# Tuning a helical minibinder against a single-stranded DNA-binding protein

The starting design was a 72-residue helical minibinder that laid its first two helices across the β-strands of a single-stranded DNA-binding protein from Enterobacterales. All structures and binding effects described here were computed, not measured.

Target sequence: MNKTHPNKEIYMSNAFHFSGRLSLTPSMKPGDKVLKFTLLRNEPGRRGEEGGQREMKTISIQFTAFGQTAEQIAKHCRKGDQLIIDSHIENNNYTDANQNQVYGFSFIVDKFEFGAPGSEKRQELESRQQQ

Starting design: SNEEELEAIRDKFLKKFIVYMVQYYIENGIQVDEKLVRKYAKRFNEAMKSGDPVEAFKRIFREFVREVKRQQ

Co-folded model of the target and the binder:
């Protein structure tokens, strides 16, 4: 009977590292507990059957953040800013009005880092420097 | 009760199955198709009711991967 290391199993099975740029400037109203935001990342598309040019495509992921993480992102970020996310998946299953099970999931932010600023943020920073 | 214990076990398998499907998408740089994830989660849940959860996991995940590849 093999012993499993609990931390290793949890980390290996449910940890998602992702970086991308904000689709919109995030905001939170006073009293909000949750921030949902979407990151976009361009990926090389599939090469054509005859070796043609690759088409770029955009991968989008919606993240959910709570508490200080949510507040920090909402306070400091603008549309186009890069974020580097460590996240995990939580299920949000429910039974609909027709008695059918719906199997949902959310990406939950565990940690993040600020990346490169977008054009809107750079313009803001340049304005401050000229003062 | 026995029924509650069986449901908890199936719930654990179901949660892991969903994570594995989403992980497959992310590791392969494919846009997560939530509709397809829901479809195969349902198939796996039904399969667990009539057989071994581990065998069902392997079989249904293989079907999921095949479908994702077909759509590419």
């Amino acid at each position: 009977m093999n012993k499993t290391h609990p931390n290793k199993e949890i980390y290996m099975s449910n940890a998602f590292h992702f970086s991308g740029r904000l689709s919109l400037t995030p905001s939170m109203k006073p009293g909000d507990k949750v921030l949902k935001f979407t990151l976009l990342r361009n990926e090389p598309g599939r090469r054509g059957e005859e070796g043609g040019q690759r088409e770029m495509k955009t991968i989008s992921i919606q993240f959910t953040a709570f508490g200080q993480t949510a507040e920090q992102i909402a306070k400091h970020c603008r549309k186009g800013d890069q974020l580097i996310i460590d996240s995990h998946i939580e299920n949000n299953n429910y039974t609909d009005a027709n008695q059918n099970q719906v199997y949902g999931f959310s990406f939950i932010v565990d940690k993040f880092e600020f990346g490169a600023p977008g054009s809107e943020k750079r313009q803001e920073l340049e304005s401050r420097q000229q003062q | 009760s026995n029924e509650e214990e069986l449901e908890a076990i199936r719930d654990k398998f179901l949660k892991k199955f969903i994570v594995y499907m989403v992980q497959y998408y992310i590791e392969n740089g494919i846009q997560v198709d939530e509709k397809l994830v829901r479809k195969y989660a349902k198939r796996f849940n039904e399969a667990m009711k009539s057989g071994d959860p581990v065998e069902a996991f392997k079989r249904i995940f293989r079907e999921f991967v095949r479908e994702v590849k077909r759509q590419q």

On binder helix 1, V22 sat among target F16, I89, F105 and F107, with binder I18, V19, Q23 and I26 around the same hydrophobic patch. In the following loop, Q31 hydrogen-bonded to the backbone of target S60. Helix 2 ran over target F105 and Y103, with binder N45 hydrogen-bonding to that tyrosine. Each round mutated the baseline, meaning the best design up to that point.

## 1. V22M

V22M, in helix 1, gave a large predicted loss and was dropped. Methionine kept the valine's contacts with target F105 and F107 but lost those with F16 and I89. A long, flexible side chain probably suited this site less well than a compact one, and a new hydrogen bond from binder D11 to target N91 did not compensate.

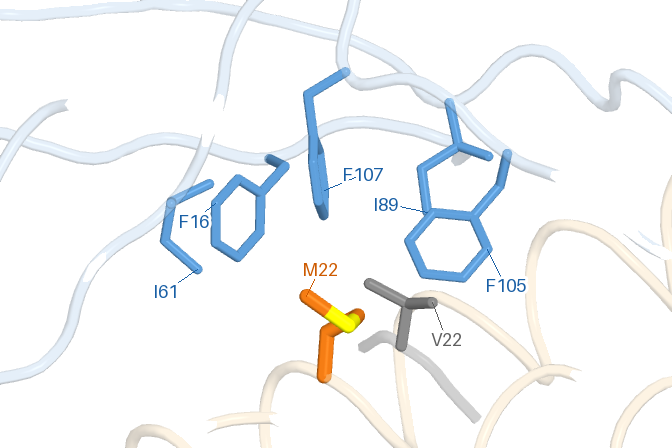
V22M, with the old side chain in gray, the new one in orange, and target F16, I61, I89, F105 and F107 in blue. Dashes in these pictures mark polar contacts in a single prediction; the text follows the consensus of the predictions, so the two can differ.

## 2. L14F and I18A

With L14F and I18A together in helix 1, predicted affinity fell steeply. The leucine had rested against target Y103 and the isoleucine against target F105, but the variant could not be placed reliably. Added bulk at 14, lost hydrophobic surface at 18, or both may have been responsible. Neither was kept.

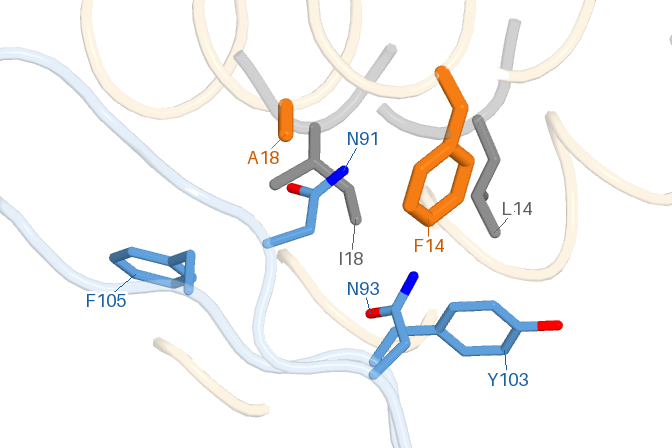
L14F and I18A with target N91, N93, Y103 and F105.

## 3. V19Y

The helix 1 mutation V19Y was predicted to bind worse, so the baseline stood. Valine had touched target N14 and I89. Tyrosine kept I89, traded N14 for target F16 and hydrogen-bonded to the backbone of target A15. Those contacts looked reasonable and did not explain the loss, although fitting a ring here may have carried a cost.

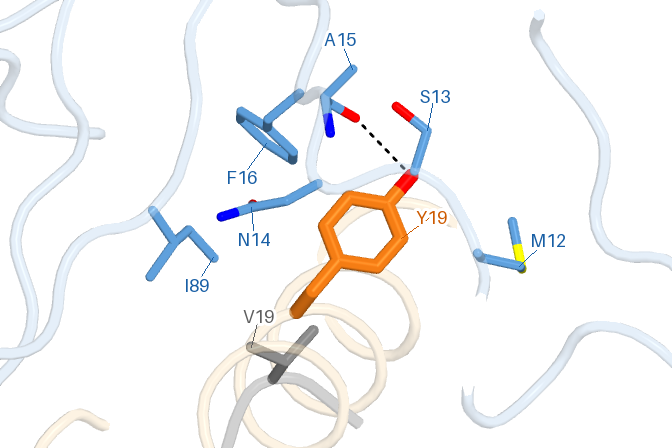
V19Y beside target N14, A15, F16 and I89.

## 4. R38Y

R38Y, in helix 2, was expected to hurt and was set aside. Like the arginine, the tyrosine lay against target Y103, but the binder shifted. Binder K15, V19 and K42 lost contact with target N91, N14 and Y103, respectively, while binder I26 reached target F18. The rigid ring may have fitted only at the expense of contacts elsewhere.

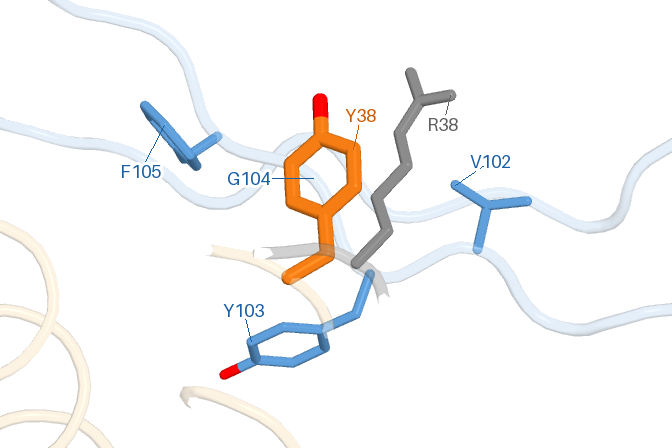
R38Y alongside target V102, Y103, G104 and F105.

## 5. R10Q

Predicted binding was much weaker with R10Q in helix 1, and the arginine stayed. Neither side chain made a lasting contact with the target, though binder V19 lost touch with target N14. The contacts offered little explanation. Removing a positive charge might have altered the binder's own stability or electrostatics.

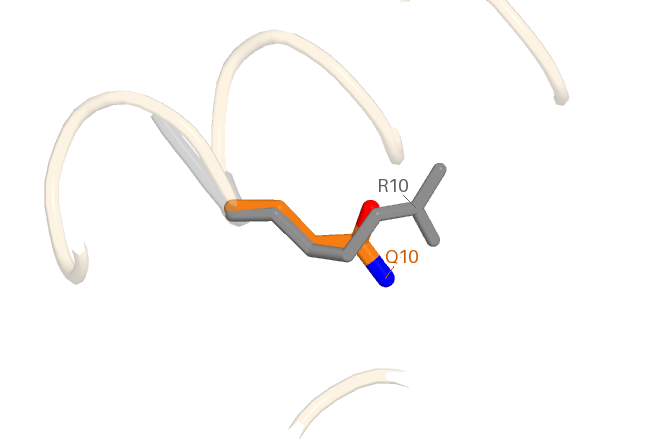
R10Q, with the old binder overlaid on the new pose and no target residue near enough to draw.

## 6. Y20R and V22M

Pairing Y20R with V22M in helix 1 produced a large predicted loss, and both were discarded. Binder Y20 had no consistent target partner, whereas V22 occupied the middle of the hydrophobic patch. The variant's placement was uncertain. Since V22M had fared badly alone, this said little about Y20R.

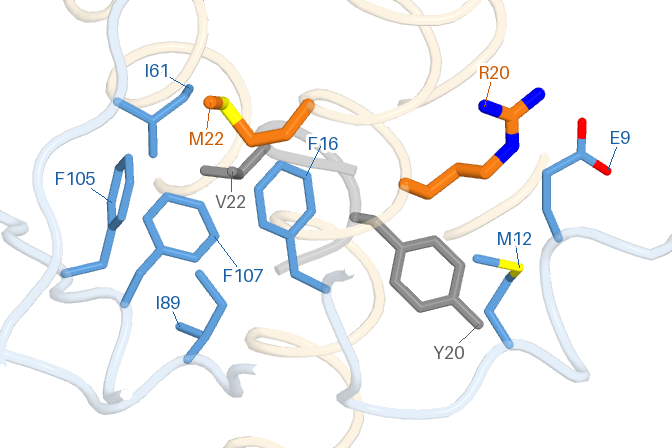
Y20R and V22M with target E9, M12, F16, I89, F105 and F107.

## 7. V32A

V32A, in the loop after helix 1, sharply lowered predicted affinity and was not kept. Valine had leaned on target F105, and with alanine no dependable binding arrangement emerged. A lone methyl group was perhaps too small to support the loop against this hydrophobic surface.

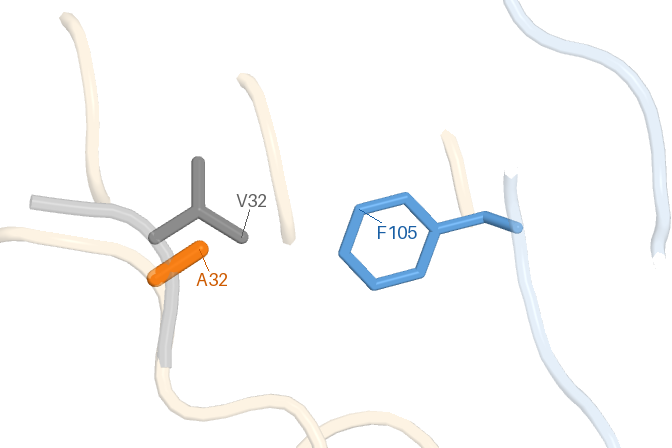
V32A next to target F105.

## 8. V22P and R38H

The variant with V22P in helix 1 and R38H in helix 2 was predicted to bind far worse, leaving the baseline unchanged. The original residues had met the hydrophobic patch and target Y103, respectively, but the new complex was too uncertain to read. Proline lacks the backbone NH that a helix needs, making V22P the likelier culprit, though neither mutation was isolated.

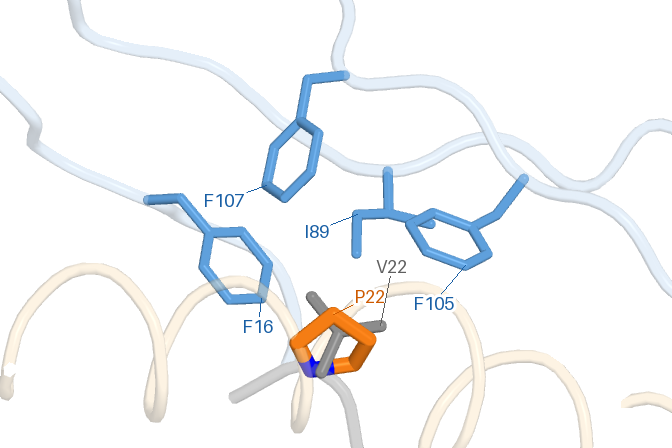
V22P, with the variant overlaid on the earlier pose, among target F16, I89, F105 and F107.

## 9. V32Y

In the loop, V32Y brought a predicted loss and was rejected. Tyrosine touched target I61 instead of F105, and binder V22 also lost its contact with target F105. The ring may have displaced the central packing, outweighing additions such as binder I26 against target F18.

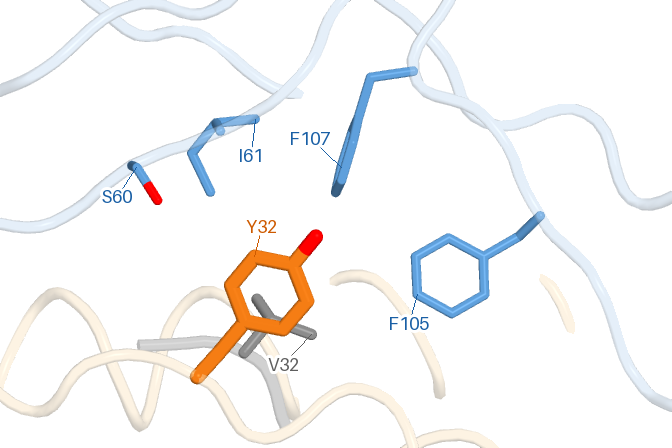
V32Y with target S60, I61, F105 and F107.

## 10. Y20H and Q31H

Y20H in helix 1 and Q31H in the loop were together expected to hurt badly, so neither went forward. Binder Y20 had lacked a regular target contact, while Q31 had bonded to the backbone of target S60. Histidine may have been unable to reproduce that bond, but the variant had no trustworthy placement and the two effects could not be separated.

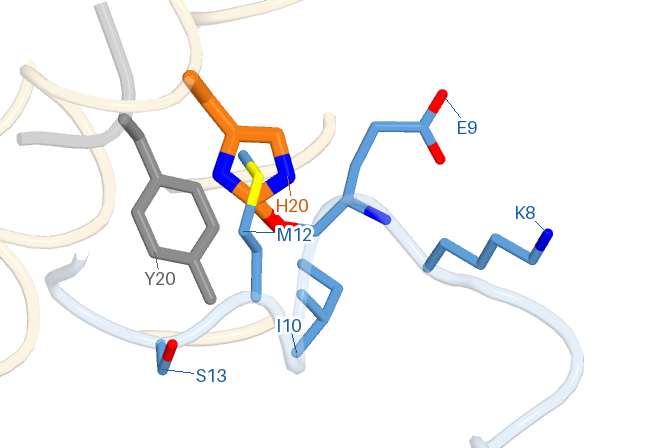
Y20H near target K8, E9, I10, M12 and S13.

## 11. V22I and N45L

Predicted affinity fell when V22I in helix 1 was combined with N45L in helix 2, and the baseline held. Isoleucine retained target F16, F105 and F107 but lost I89. Leucine still touched target Y103, yet its nonpolar side chain could not supply the asparagine's hydrogen bond. The binder also shifted, its K15 moving from target N91 to N14. Either mutation could have contributed.

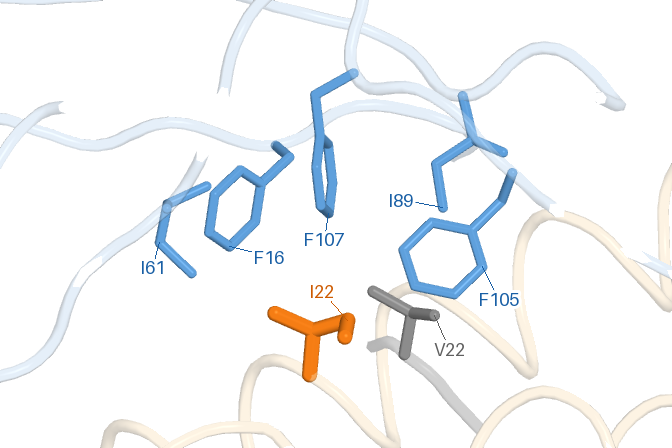
V22I among target F16, I61, I89, F105 and F107.

## 12. V22I

On its own, V22I weakened predicted binding and was dropped. The contact with target I89 again disappeared while the aromatic contacts remained. Isoleucine is β-branched like valine and only one carbon larger, which suggested that this site selected for shape as well as hydrophobicity.

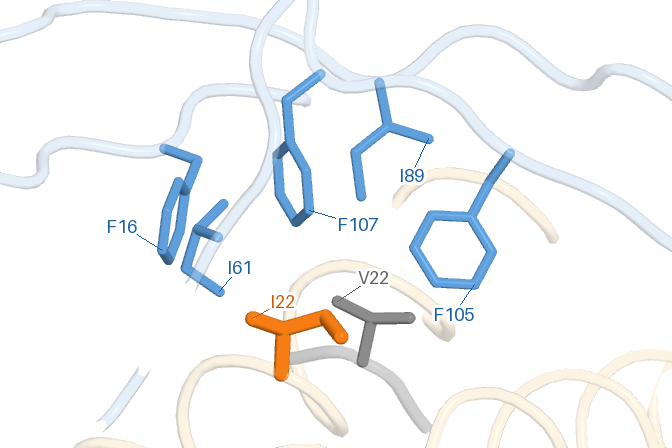
V22I with target F16, I61, I89, F105 and F107.

## 13. V19W

V19W in helix 1 led to a large predicted loss, so valine remained. Tryptophan kept target I89, gave up N14 and hydrogen-bonded to the backbone of target A15. As with tyrosine, the new bond brought no overall benefit, possibly because the ring was too bulky beside the target's loop.

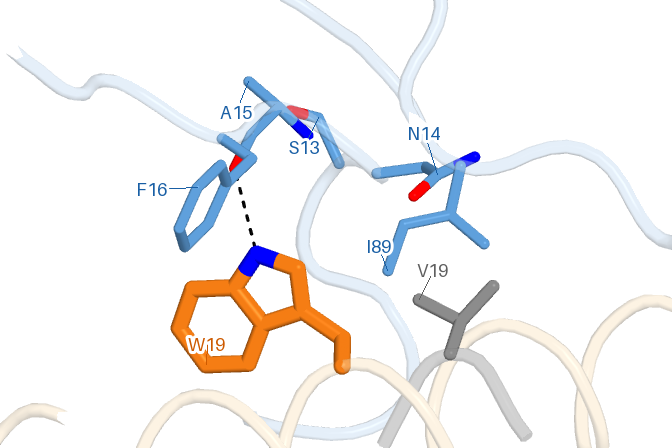
V19W beside target S13, N14, A15, F16 and I89.

## 14. V54D

V54D, in helix 3, gave a predicted gain and became part of the baseline. Neither valine nor aspartate held a persistent contact with the target, so direct contacts did not explain the result. A charged side chain may have suited this part of the binder better, or changed its longer-range electrostatics.

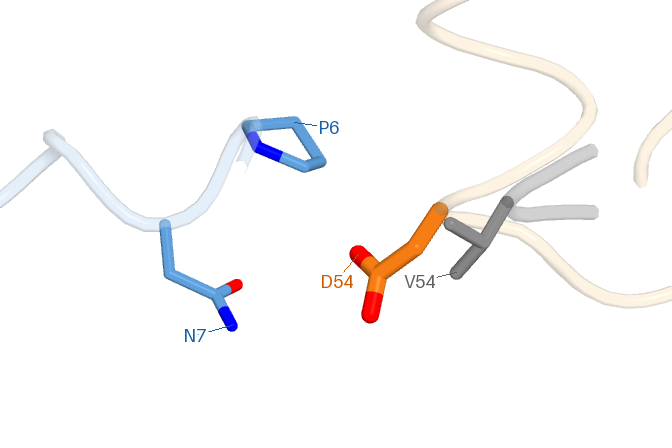
V54D with target P6 and N7.

## 15. Q31T and R38N

Added to the V54D baseline, Q31T in the loop and R38N in helix 2 lowered predicted affinity, and the pair was dropped. In this baseline, glutamine bonded to both the backbone and side chain of target S60, whereas threonine bonded to the backbones of target T58 and S60. Arginine had lain against target V102 and Y103. Asparagine kept V102 and hydrogen-bonded to the Y103 backbone. These plausible contacts left the loss unexplained.

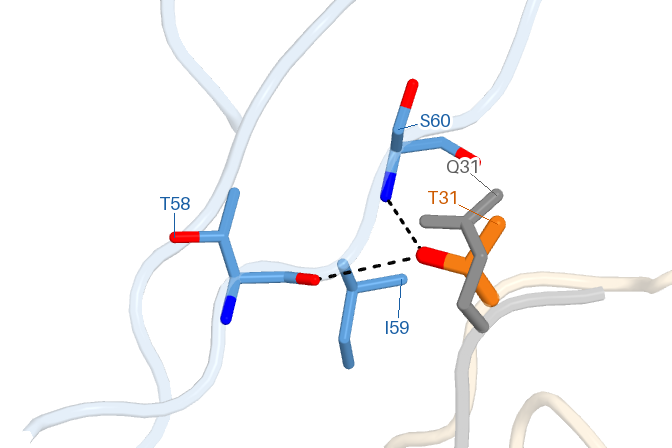
Q31T alongside target T58, I59 and S60.

## 16. I26V and V32A

With I26V in helix 1 and V32A in the loop, predicted binding was far weaker, and neither was retained. The binder moved, and its residue 26 switched from target F16 to F18. Binder V32 had only grazed target F105 in this baseline, and alanine made no lasting contact. Trimming both probably left this edge underpacked, consistent with the earlier result for V32A alone.

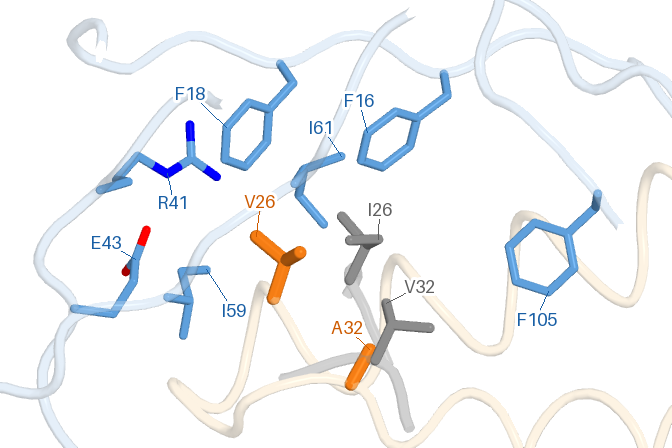
I26V and V32A with target F16, F18, I59, I61 and F105.

## 17. Q31T

Q31T alone was predicted to bind worse, so glutamine stayed. The hydrogen bonds to target S60 gave way to faint contact with target T58, I59 and S60. The shorter threonine seemed to reach this strand less reliably, and it could have accounted for the loss in round 15.

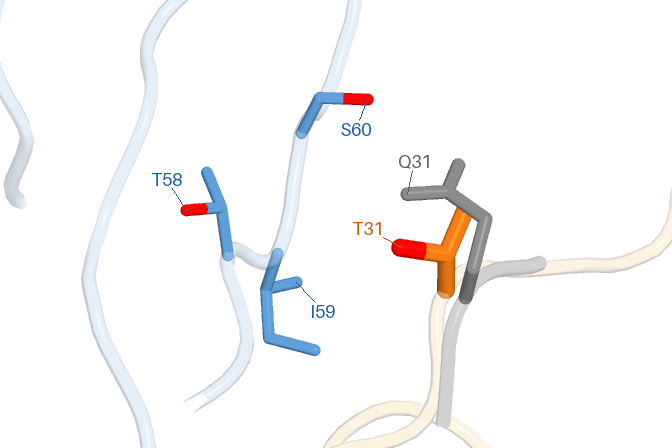
Q31T near target T58, I59 and S60.

## 18. V19F

Predicted affinity dropped steeply with V19F in helix 1, which was discarded. The baseline valine fitted against target N14, F16 and I89, while the phenylalanine variant could not be positioned with confidence. Together with the tyrosine and tryptophan results, this pointed to limited room for an aromatic ring.

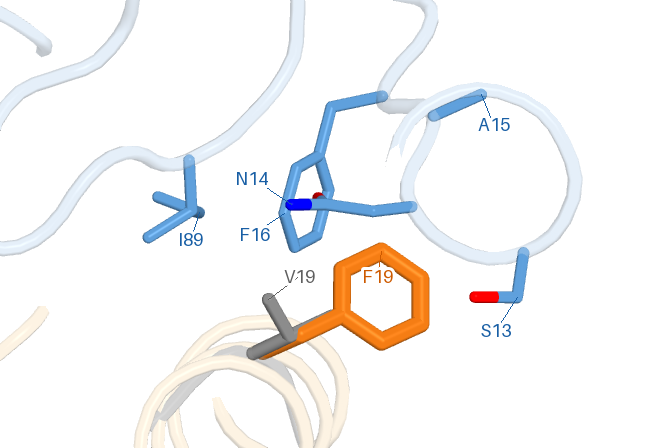
V19F with target S13, N14, A15, F16 and I89.

## 19. V32P and R38N

V32P in the loop and R38N in helix 2 together strengthened predicted binding, and both entered the baseline. Proline settled against target I61, where valine had merely brushed F105. Asparagine kept the arginine's contact with target V102 and replaced its packing against Y103 with a hydrogen bond to that residue's backbone.

Binder K42 also gained a bond to the backbone of target Q101, although binder Q31 lost its bond to the target S60 side chain and binder N45 lost its packing against target Y103. Proline may have stiffened the loop while asparagine secured helix 2 along the strand. Neither was tried alone, so the gain belonged to the pair.

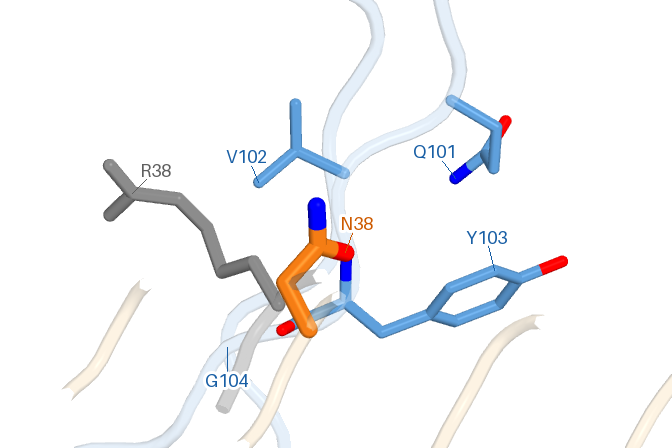
R38N alongside target Q101, V102, Y103 and G104.

## The final design and what this target wants

The best design carried V32P, R38N and V54D. It was predicted to bind far better than the start, with a confidently modelled interface.

Final design: SNEEELEAIRDKFLKKFIVYMVQYYIENGIQPDEKLVNKYAKRFNEAMKSGDPDEAFKRIFREFVREVKRQQ

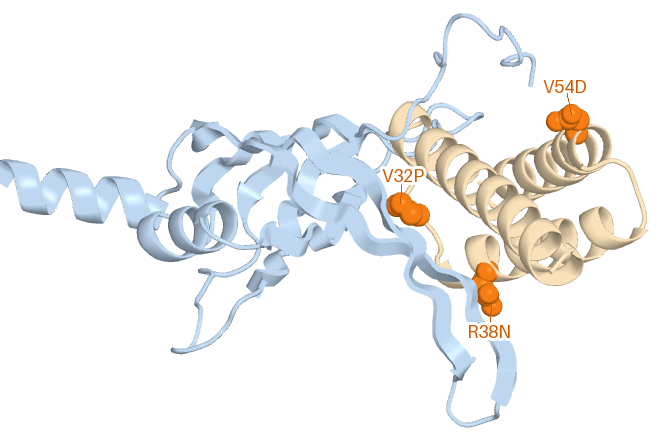
The whole final complex, with the target in pale blue, the binder in pale orange and the side chains changed by V32P, R38N and V54D as orange spheres.

The predictions favored compact hydrophobic side chains over the patch formed by target F16, I89, F105 and F107. Valine at binder positions 19 and 22 beat every replacement tried. Binder I18, I26 and V37 extended that nonpolar cover, while L14, A41 and K42 surrounded target Y103, though none of these was varied alone.

Around that center, the favored design used polar side chains to reach the target's backbone: binder Q23 to target S13 and A15, Q31 to S60, N38 to Y103, and K42 to Q101. Binder N45 kept its hydrogen bond to target Y103. Proline at 32 was favored in combination with asparagine at 38, and aspartate at 54 was expected to help without a stable target contact.

The predictions argued against aromatic rings at binder position 19, longer side chains at 22, threonine at 31, alanine or tyrosine at 32, tyrosine at 38, and glutamine in place of R10. Overall, they favored preserving the close fit of the central valines, since an extra hydrogen bond did not make up for bulk there.